Student: How does a binder cover a surface that mixes small polar side chains, greasy patches and charges of both signs? That is the problem posed by this tetratricopeptide repeat-containing protein from Enterobacterales.

The target: MLFILSIFSVSVAAGGYADKPTAQASELSKKYVMADESAKPSVLQDFDHLARDNPDNVNVIRSYTSILSSRGEYEKAISLLEPVNKARNNPSLLLQECMLKDRINDGDAACYKHVISLSERSGSENMDYLMALFFTDDGRFEAEMKKLAASNPSLSRDFVIFDQDKRQLLLSLYP

The starting minibinder, 79 residues long: EDEDFFLLSAEEFLPILRYAAKKARSGKFSPKELRRTAFLLFQLFSQFRRSNPDDDDVEEVRKAFDAFLREVTRPLRRR

In silico complex, binder last:
């Protein structure tokens, strides 16, 4: 009978995690943000080991590539995202790949159109869906933005990001 | 199957957001560190919202996140 019984689970949040590597990614993410700059390389090394041991775990890869992206390590983030996105249909994670490729001038409208398709198929018509519509100049953008604002008013405060043009938005996410 | 995205409870996230806001207000971020931190915290907040937390937690975390963002938009006159 397997239960999460360890010293590491003492800090596990209510609701639990999908698996142990996901819990580890949560802890490393917190550790990274709060570590002194001199300690961050050690945290990155630990995260790298976790990602190498769990290369198809969506939560591990999303967390690690978010940190890599914040540091400008775009090619490394893309190399970790591509295999997971080929194996899984996660529109949010695919959007991250699309935008990172776009940031390094290797963008492809087909990538964003794939995000749109996956989002509509899964009913995940959320902020990431709006991002994909925005980057493709899709005619549905305004209607879908209004729909999301009506169903989730707290998200409408984030719509200010779309006051930027596409290139400006992309550079503000990946400086 | 994989039903959950990465979860970051309000209890775990609030100290992070408050730490970042305090550091930004005190001017202890370099400009590069501030931008990196802002982007990362935005991603973590997005993950938090997708974890479907209760309304009180969303409001408290949003308040802390907004406090950090206010410090981000001010430092250009102080740096």
């Amino acid at each position: 009978m397997l239960f999460i019984l360890s010293i590491f689970s003492v800090s596990v949040a209510a609701g639990g995690y999908a698996d142990k590597p996901t819990a580890q990614a949560s802890e490393l993410s917190k550790k990274y943000v709060m570590a002194d700059e001199s300690a961050k390389p050690s945290v990155l090394q630990d995260f790298d080991h976790l990602a190498r041991d769990n290369p198809d775990n969506v939560n591990v890869i999303r967390s690690y590539t978010s940190i890599l992206s914040s540091r400008g390590e775009y090619e490394k983030a893309i190399s970790l995202l591509e295999p997971v996105n080929k194996a899984r249909n996660n529109p949010s994670l695919l959007l991250q790949e699309c935008m990172l490729k776009d940031r390094i001038n290797d963008g492809d409208a087909a990538c964003y159109k794939h995000v749109i398709s996956l989002s509509e198929r899964s009913g995940s018509e959320n902020m990431d869906y709006l991002m994909a519509l925005f980057f493709t100049d899709d005619g549905r953008f305004e209607a879908e933005m209004k729909k999301l604002a009506a169903s989730n008013p707290s998200l409408s405060r984030d719509f200010v990001i779309f006051d930027q043009d596409k290139r400006q938005l992309l550079l503000s996410l990946y400086p | 199957e994989d039903e959950d995205f990465f979860l970051l409870s309000a209890e775990e996230f609030l100290p992070i957001l408050r730490y970042a806001a305090k550091k930004a207000r005190s001017g202890k971020f370099s400009p590069k560190e501030l931008r990196r931190t802002a982007f990362l915290l935005f991603q973590l907040f997005s993950q938090f919202r997708r974890s479907n937390p209760d309304d009180d937690d969303v409001e408290e975390v949003r308040k802390a996140f907004d406090a950090f963002l206010r410090e981000v938009t001010r430092p250009l006159r102080r740096r």

Tutor: It has to match each patch in shape and chemistry, here using an N-terminal loop and three helices. All structures and outcomes we discuss come from computation, not from experiment.

Student: The first trial is Q43S+R50K. Binder Q43 grazes target S66, while binder R50 pairs with target D128 but lies near target R62. Any predicted binding benefit?

Tutor: Yes, a predicted benefit, and this becomes the working design. S43 hydrogen-bonds to target S66, and K50 keeps the salt bridge while adding a hydrogen bond to target S92. Less repulsion from the target arginine may help, but either edit could be responsible.

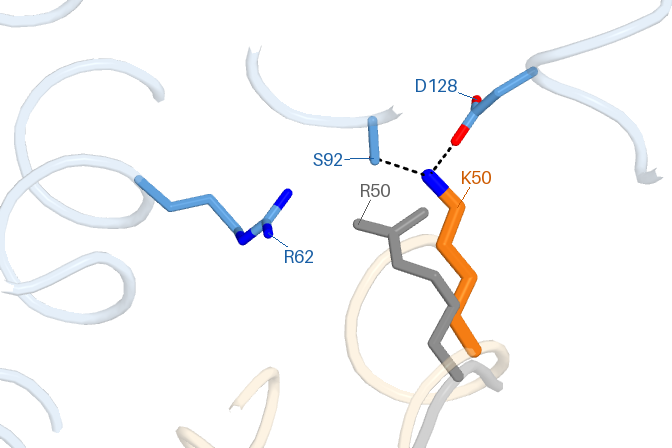
R50K beside target R62, S92 and D128, with the old side chain gray, the new one orange and target residues blue. Only one of the repeated predictions is pictured each time, with dashes for its possible hydrogen bonds; the discussion ignores those that don't recur across predictions.

Student: Say we engineer in E33I+R49L+D66L. On helix 2, E33 touches target E37, and R49 contacts target L155 and pairs with D158. Binder D66 has no steady partner. Predicted gain, loss or no real change?

Tutor: A large predicted loss. I33 still touches target E37, L66 finds no partner, and L49 only brushes target D158. Losing that salt bridge is a plausible cost, though the edits aren't separated.

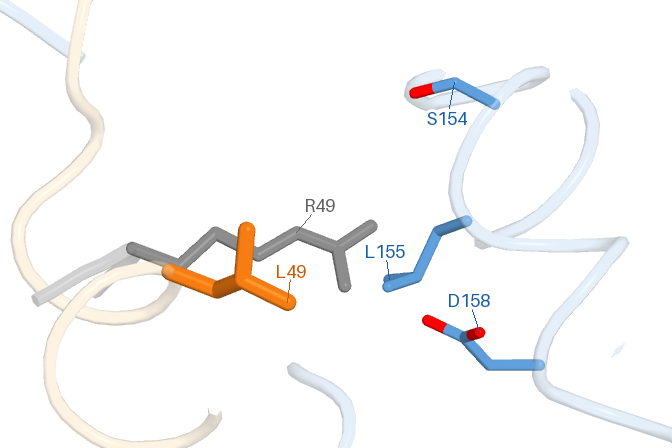
R49L near target S154, L155 and D158.

Student: Is E3Q+F6Y+R35F a predicted improvement or regression? In the binder's loop, E3 hydrogen-bonds to target N90 and F6 rests on target Y17. Binder R35 has no stable contact.

Tutor: A predicted regression. Y6 stays on target Y17, while Q3 and F35 hold nothing steadily. The lost hydrogen bond may account for some of it.

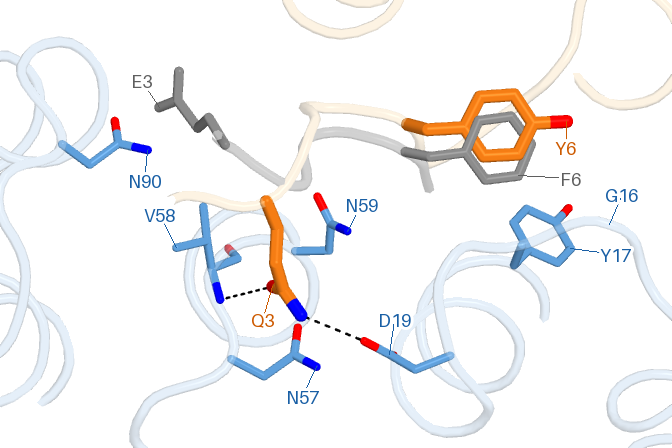
F6Y and E3Q near target Y17, N59 and N90.

Student: Binder F5 lies against target R62, and binder L44 has no regular partner. Any expected benefit from F5Q+L44F?

Tutor: Yes, a benefit is predicted, and both edits join the working design. Q5 hydrogen-bonds to the backbone of target G16 and A18, touches Y17, and bonds through its own backbone to N59. F44 reaches target S29. An amide can satisfy exposed backbone groups as a phenyl ring cannot, which may explain the gain.

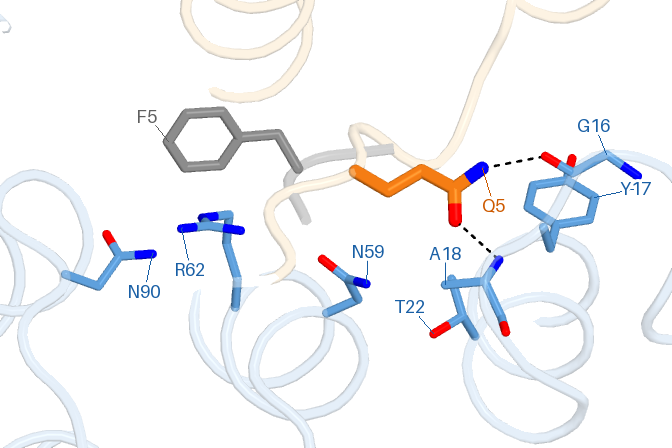
F5Q among target G16, Y17, A18 and N59.

Student: Suppose we make L40F+D66E. Binder L40 nestles against target Y32, S66 and I67, and binder D66 now pairs with target R157. Which way does predicted binding move?

Tutor: Sharply down. E66 keeps the salt bridge, and F40 adds target S29 and V33, but binder L7, R36 and F39 each lose a contact. The ring may be too bulky, displacing its neighbors.

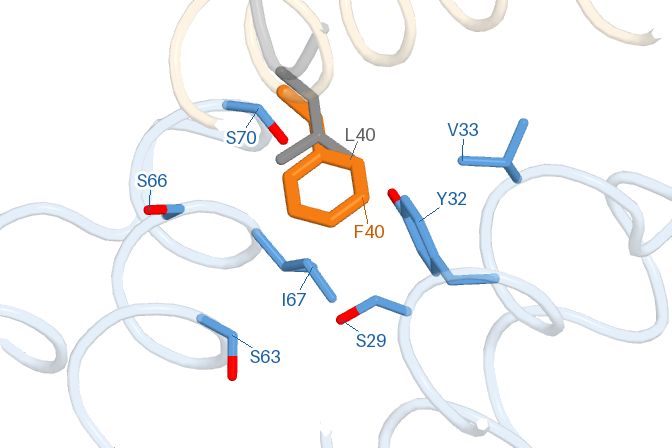
L40F against target S29, Y32, V33, S66 and I67.

Student: What about R36L+R62G? Binder R36 lies along target S70 and R71. Binder R62 touches target R157 and pairs with D158. Improvement or regression in the model?

Tutor: A modelled regression. L36 scarcely reaches its two partners, and G62 has none. Both arginines sit near like charges, but their reach apparently outweighs that. Glycine may also destabilize helix 3.

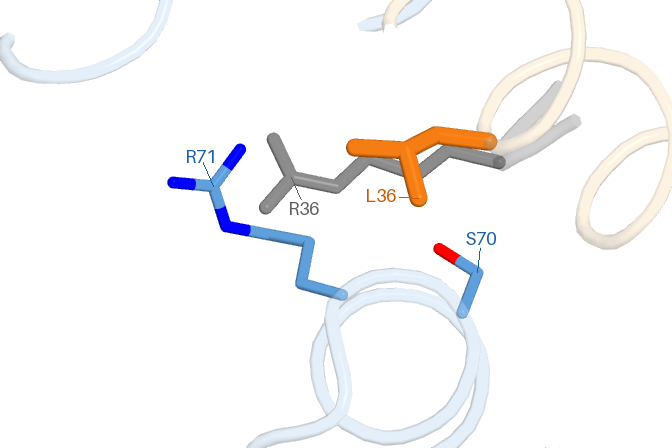
R36L beside target S70 and R71.

Student: Binder L7 touches target A25, S26 and S63, with backbone hydrogen bonds to Y17 and S26. Binder D66 pairs with target R157. Any predicted benefit from L7M+D66E?

Tutor: No benefit and no harm is predicted, so the working design stays. M7 keeps target S26 and S63 but lets go of Y17 and A25, and E66 loses the bridge. D66E is tolerated here, which points to L40F as the earlier problem.

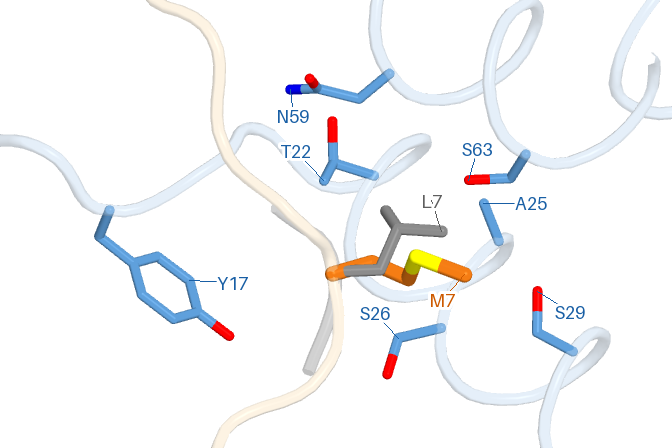
L7M near target Y17, A25, S26 and S63.

Student: Say we introduce E33F+L40I. Binder E33 now pairs with target K40 as well as touching E37, and binder L40 sits on target Y32, S66 and I67. Gain or loss in the prediction?

Tutor: A large predicted loss. F33 touches both partners but cannot form a salt bridge. I40 keeps target Y32 and shifts to V33 and S70. Isoleucine branches nearer the backbone than leucine, so it may fit this hollow poorly.

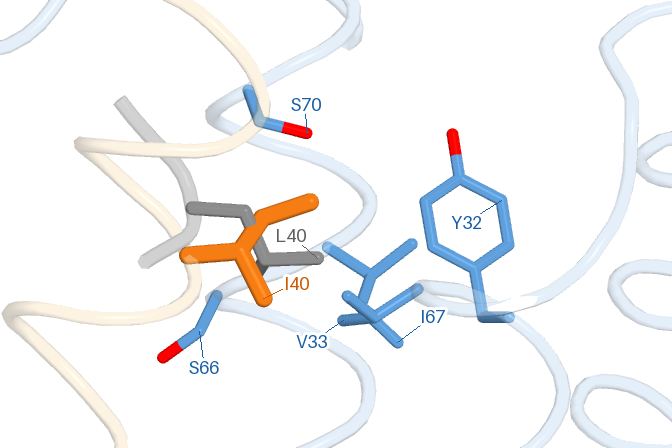
L40I among target Y32, V33, S66, I67 and S70.

Student: And R36L+L40I, replacing the binder arginine on target S70 and R71 and the leucine on Y32, S66 and I67? Is that expected to improve or regress?

Tutor: A large regression is expected. L36 only grazes target S70, while I40 touches S66, I67 and S70 but leaves Y32. Binder E33 also loses its bridge to target K40, suggesting that the disturbance spreads along helix 2.

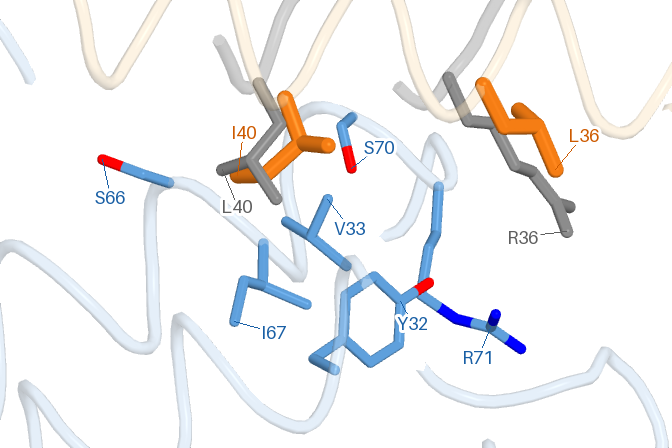
L40I and R36L near target Y32, S66, I67, S70 and R71.

Student: Any predicted benefit from L40I+R62Q? The binder leucine has those same partners, and the binder arginine contacts target R157 and D158.

Tutor: None. It's predicted to be a serious liability. I40 holds only target Y32 and S70, and Q62 just brushes target R157. L40I is never tested alone, but it is common to these heavy losses.

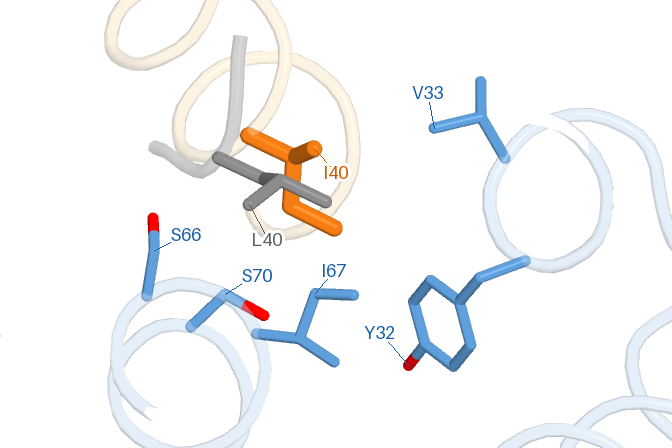
L40I beside target Y32, S66, I67 and S70.

Student: Say we engineer L7F+K23R. Binder L7 touches target A25, S26 and S63, and binder K23 skims target A35 and D36. What is the predicted change?

Tutor: No real change in predicted binding. F7 keeps both backbone hydrogen bonds and lies against target N59, R62 and S63, while R23 only skims target D36. Binder position 7 seems to accept several hydrophobic shapes.

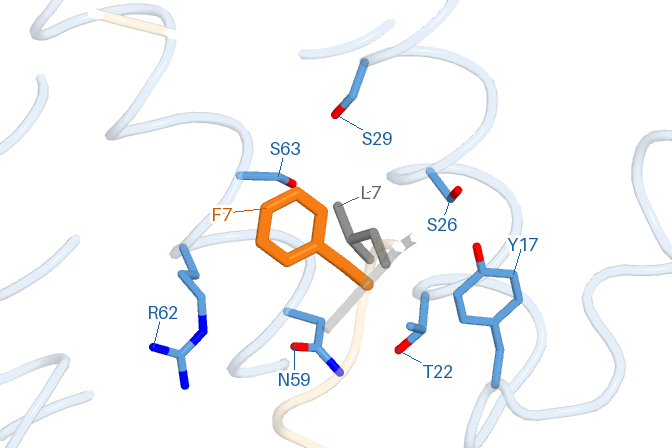
L7F near target Y17, S26, N59, R62 and S63.

Student: Then take L7D+E33K, changing that same binder leucine and the glutamate beside target E37 and K40. A computed improvement or regression?

Tutor: A large computed regression. D7 keeps the backbone bonds and hydrogen-bonds to target S63, but partly burying a charge may be costly. K33 still touches target E37, yet loses K40, and binder S30 loses its hydrogen bond to target E37. Reversing a like charge evidently guarantees nothing.

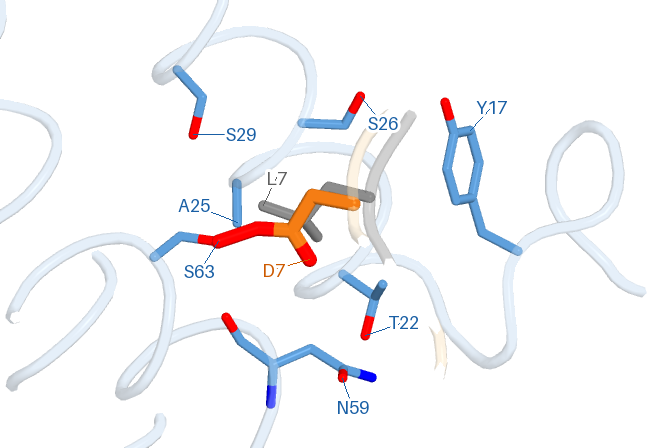
L7D near target Y17, A25, S26 and S63.

Student: Is any benefit expected from E1F+K50R+R62Q? Binder E1 has no steady partner, K50 engages target S92 and D128, and binder R62 contacts target R157 and D158.

Tutor: Neither benefit nor harm is predicted. F1 finds no partner, R50 keeps the bridge to target D128, and Q62 hydrogen-bonds to target R157. So either basic residue seems workable at binder position 50, and tolerance of R62Q casts more suspicion on L40I.

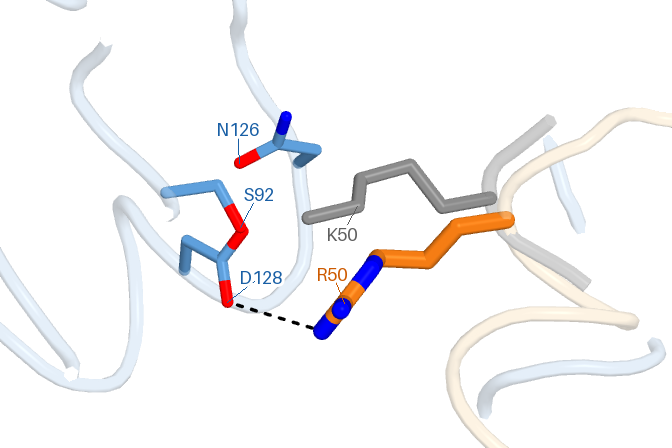
K50R beside target S92, N126 and D128.

Student: Suppose we make E1N+L8F+R49K. Binder E1 is free, L8 touches target K30, and R49 contacts target L155 and D158. Gain, loss or no change in the model?

Tutor: A modelled gain, and all three enter the working design. F8 spreads across target S26, S29 and K30, K49 keeps the bridge to target D158, and N1 stays free. The ring's broader coverage is a likely contributor, though it isn't isolated.

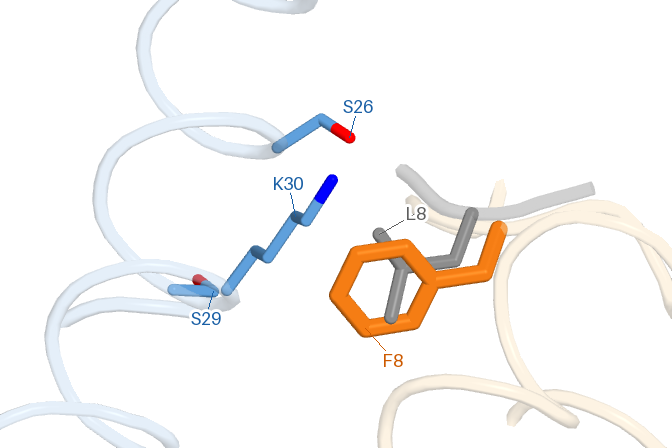
L8F against target S26, S29 and K30.

Student: Binder E3 now pairs with target R88 and makes a backbone hydrogen bond to N59. Binder Y19 rests on target M34. Is E3D+Y19H a predicted improvement or regression?

Tutor: Neither; it is predicted to perform on par. D3 keeps the backbone bond but loses the bridge and sits near acidic target D19. H19 stays on target M34 and hydrogen-bonds to its backbone. The effects may cancel.

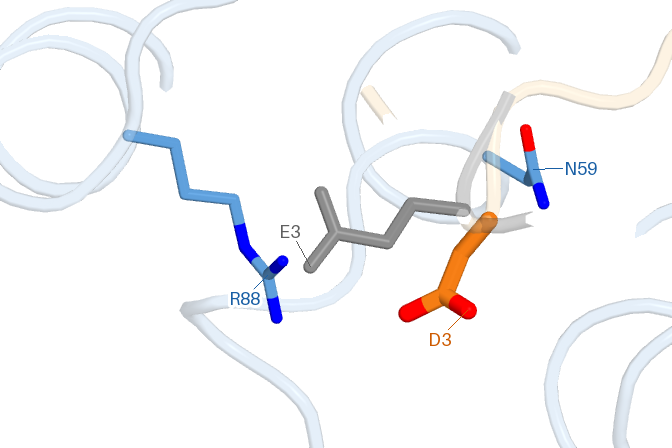
E3D near target N59 and R88.

Student: Any computed benefit from F6L+F39S+D55Q? Binder F39 touches target P175, while binder F6 and D55 have no steady partners here.

Tutor: No benefit, no harm, by the prediction. S39 still touches target P175 and hydrogen-bonds to the backbone of L173, perhaps compensating for the missing ring. L6 and Q55 merely graze target Y17 and S154, respectively.

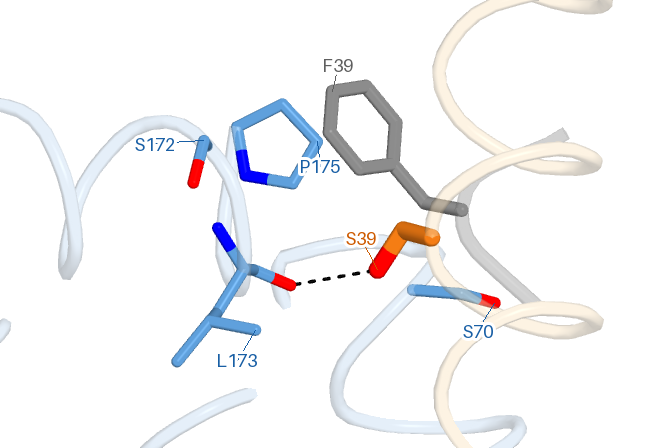
F39S near target S172, L173 and P175.

Student: Say we introduce F8K+E33P. Binder F8 covers target S26, S29 and K30, and binder E33 touches target E37. Predicted gain, loss or no real change?

Tutor: A large predicted loss. The binder has no reliable modelled placement, so contacts can't explain it. Lysine might repel target K30, and proline might distort helix 2.

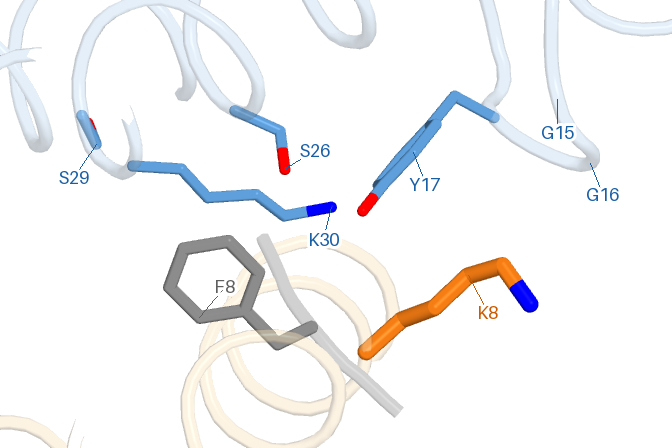
F8K with target S26, S29 and K30.

Student: Is F44M+E59Y expected to be an improvement or a regression? Binder F44 touches target S29, and binder E59 pairs with target R157.

Tutor: Neither; predicted binding is about level. M44 moves to target V33, and Y59 has no steady partner. That bridge seems dispensable, and binder position 44 apparently accepts another hydrophobic side chain.

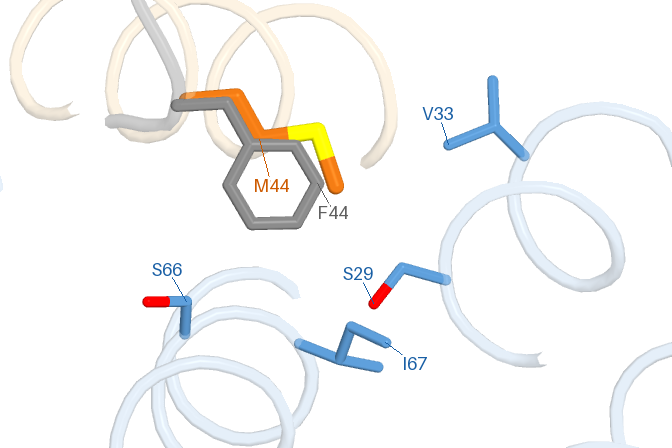
F44M near target S29, V33, S66 and I67.

Student: Which design is best overall?

Tutor: The one carrying Q43S+R50K, F5Q+L44F and E1N+L8F+R49K. It is predicted to bind far better than the start, with a confidently modelled interface.

Its sequence: NDEDQFLFSAEEFLPILRYAAKKARSGKFSPKELRRTAFLLFSFFSQFKKSNPDDDDVEEVRKAFDAFLREVTRPLRRR

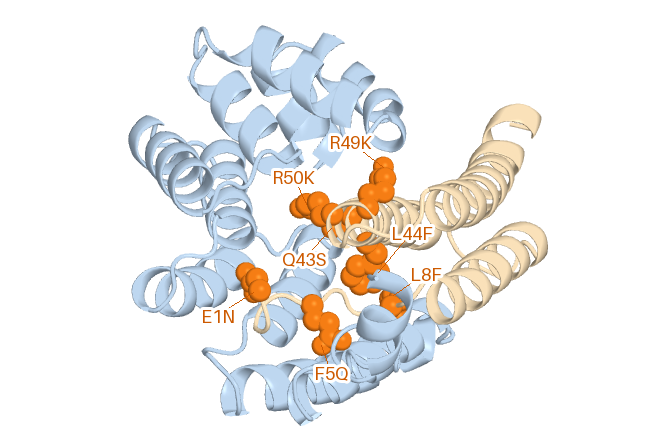
The whole final complex, with the target pale blue, the binder pale orange and side chains that differ from the start as orange spheres.

Student: So what does this target want from a binder?

Tutor: In the binder's loop, the predictions favor glutamine at 5 to meet the target backbone at G16 and A18, a hydrophobic residue at 7, and phenylalanine at 8 across target S26, S29 and K30. On helix 2, they favor leucine at 40 against target Y32, S66 and I67, a sizable hydrophobic residue at 44, and positive charges at 49 and 50 facing target D158 and D128. Binder S43 arrives with a gain, though it makes no steady contact in the final model.

They also favor keeping binder R36 and E33 despite nearby like charges. Every variant replacing E33 falls far behind, for reasons the contacts don't fully explain. Avoid isoleucine or phenylalanine at binder position 40, and be wary of charges at 7 and 8, glycine at 62, or an uncharged residue at 49. Because the edits always come in groups, each single-position preference remains an inference.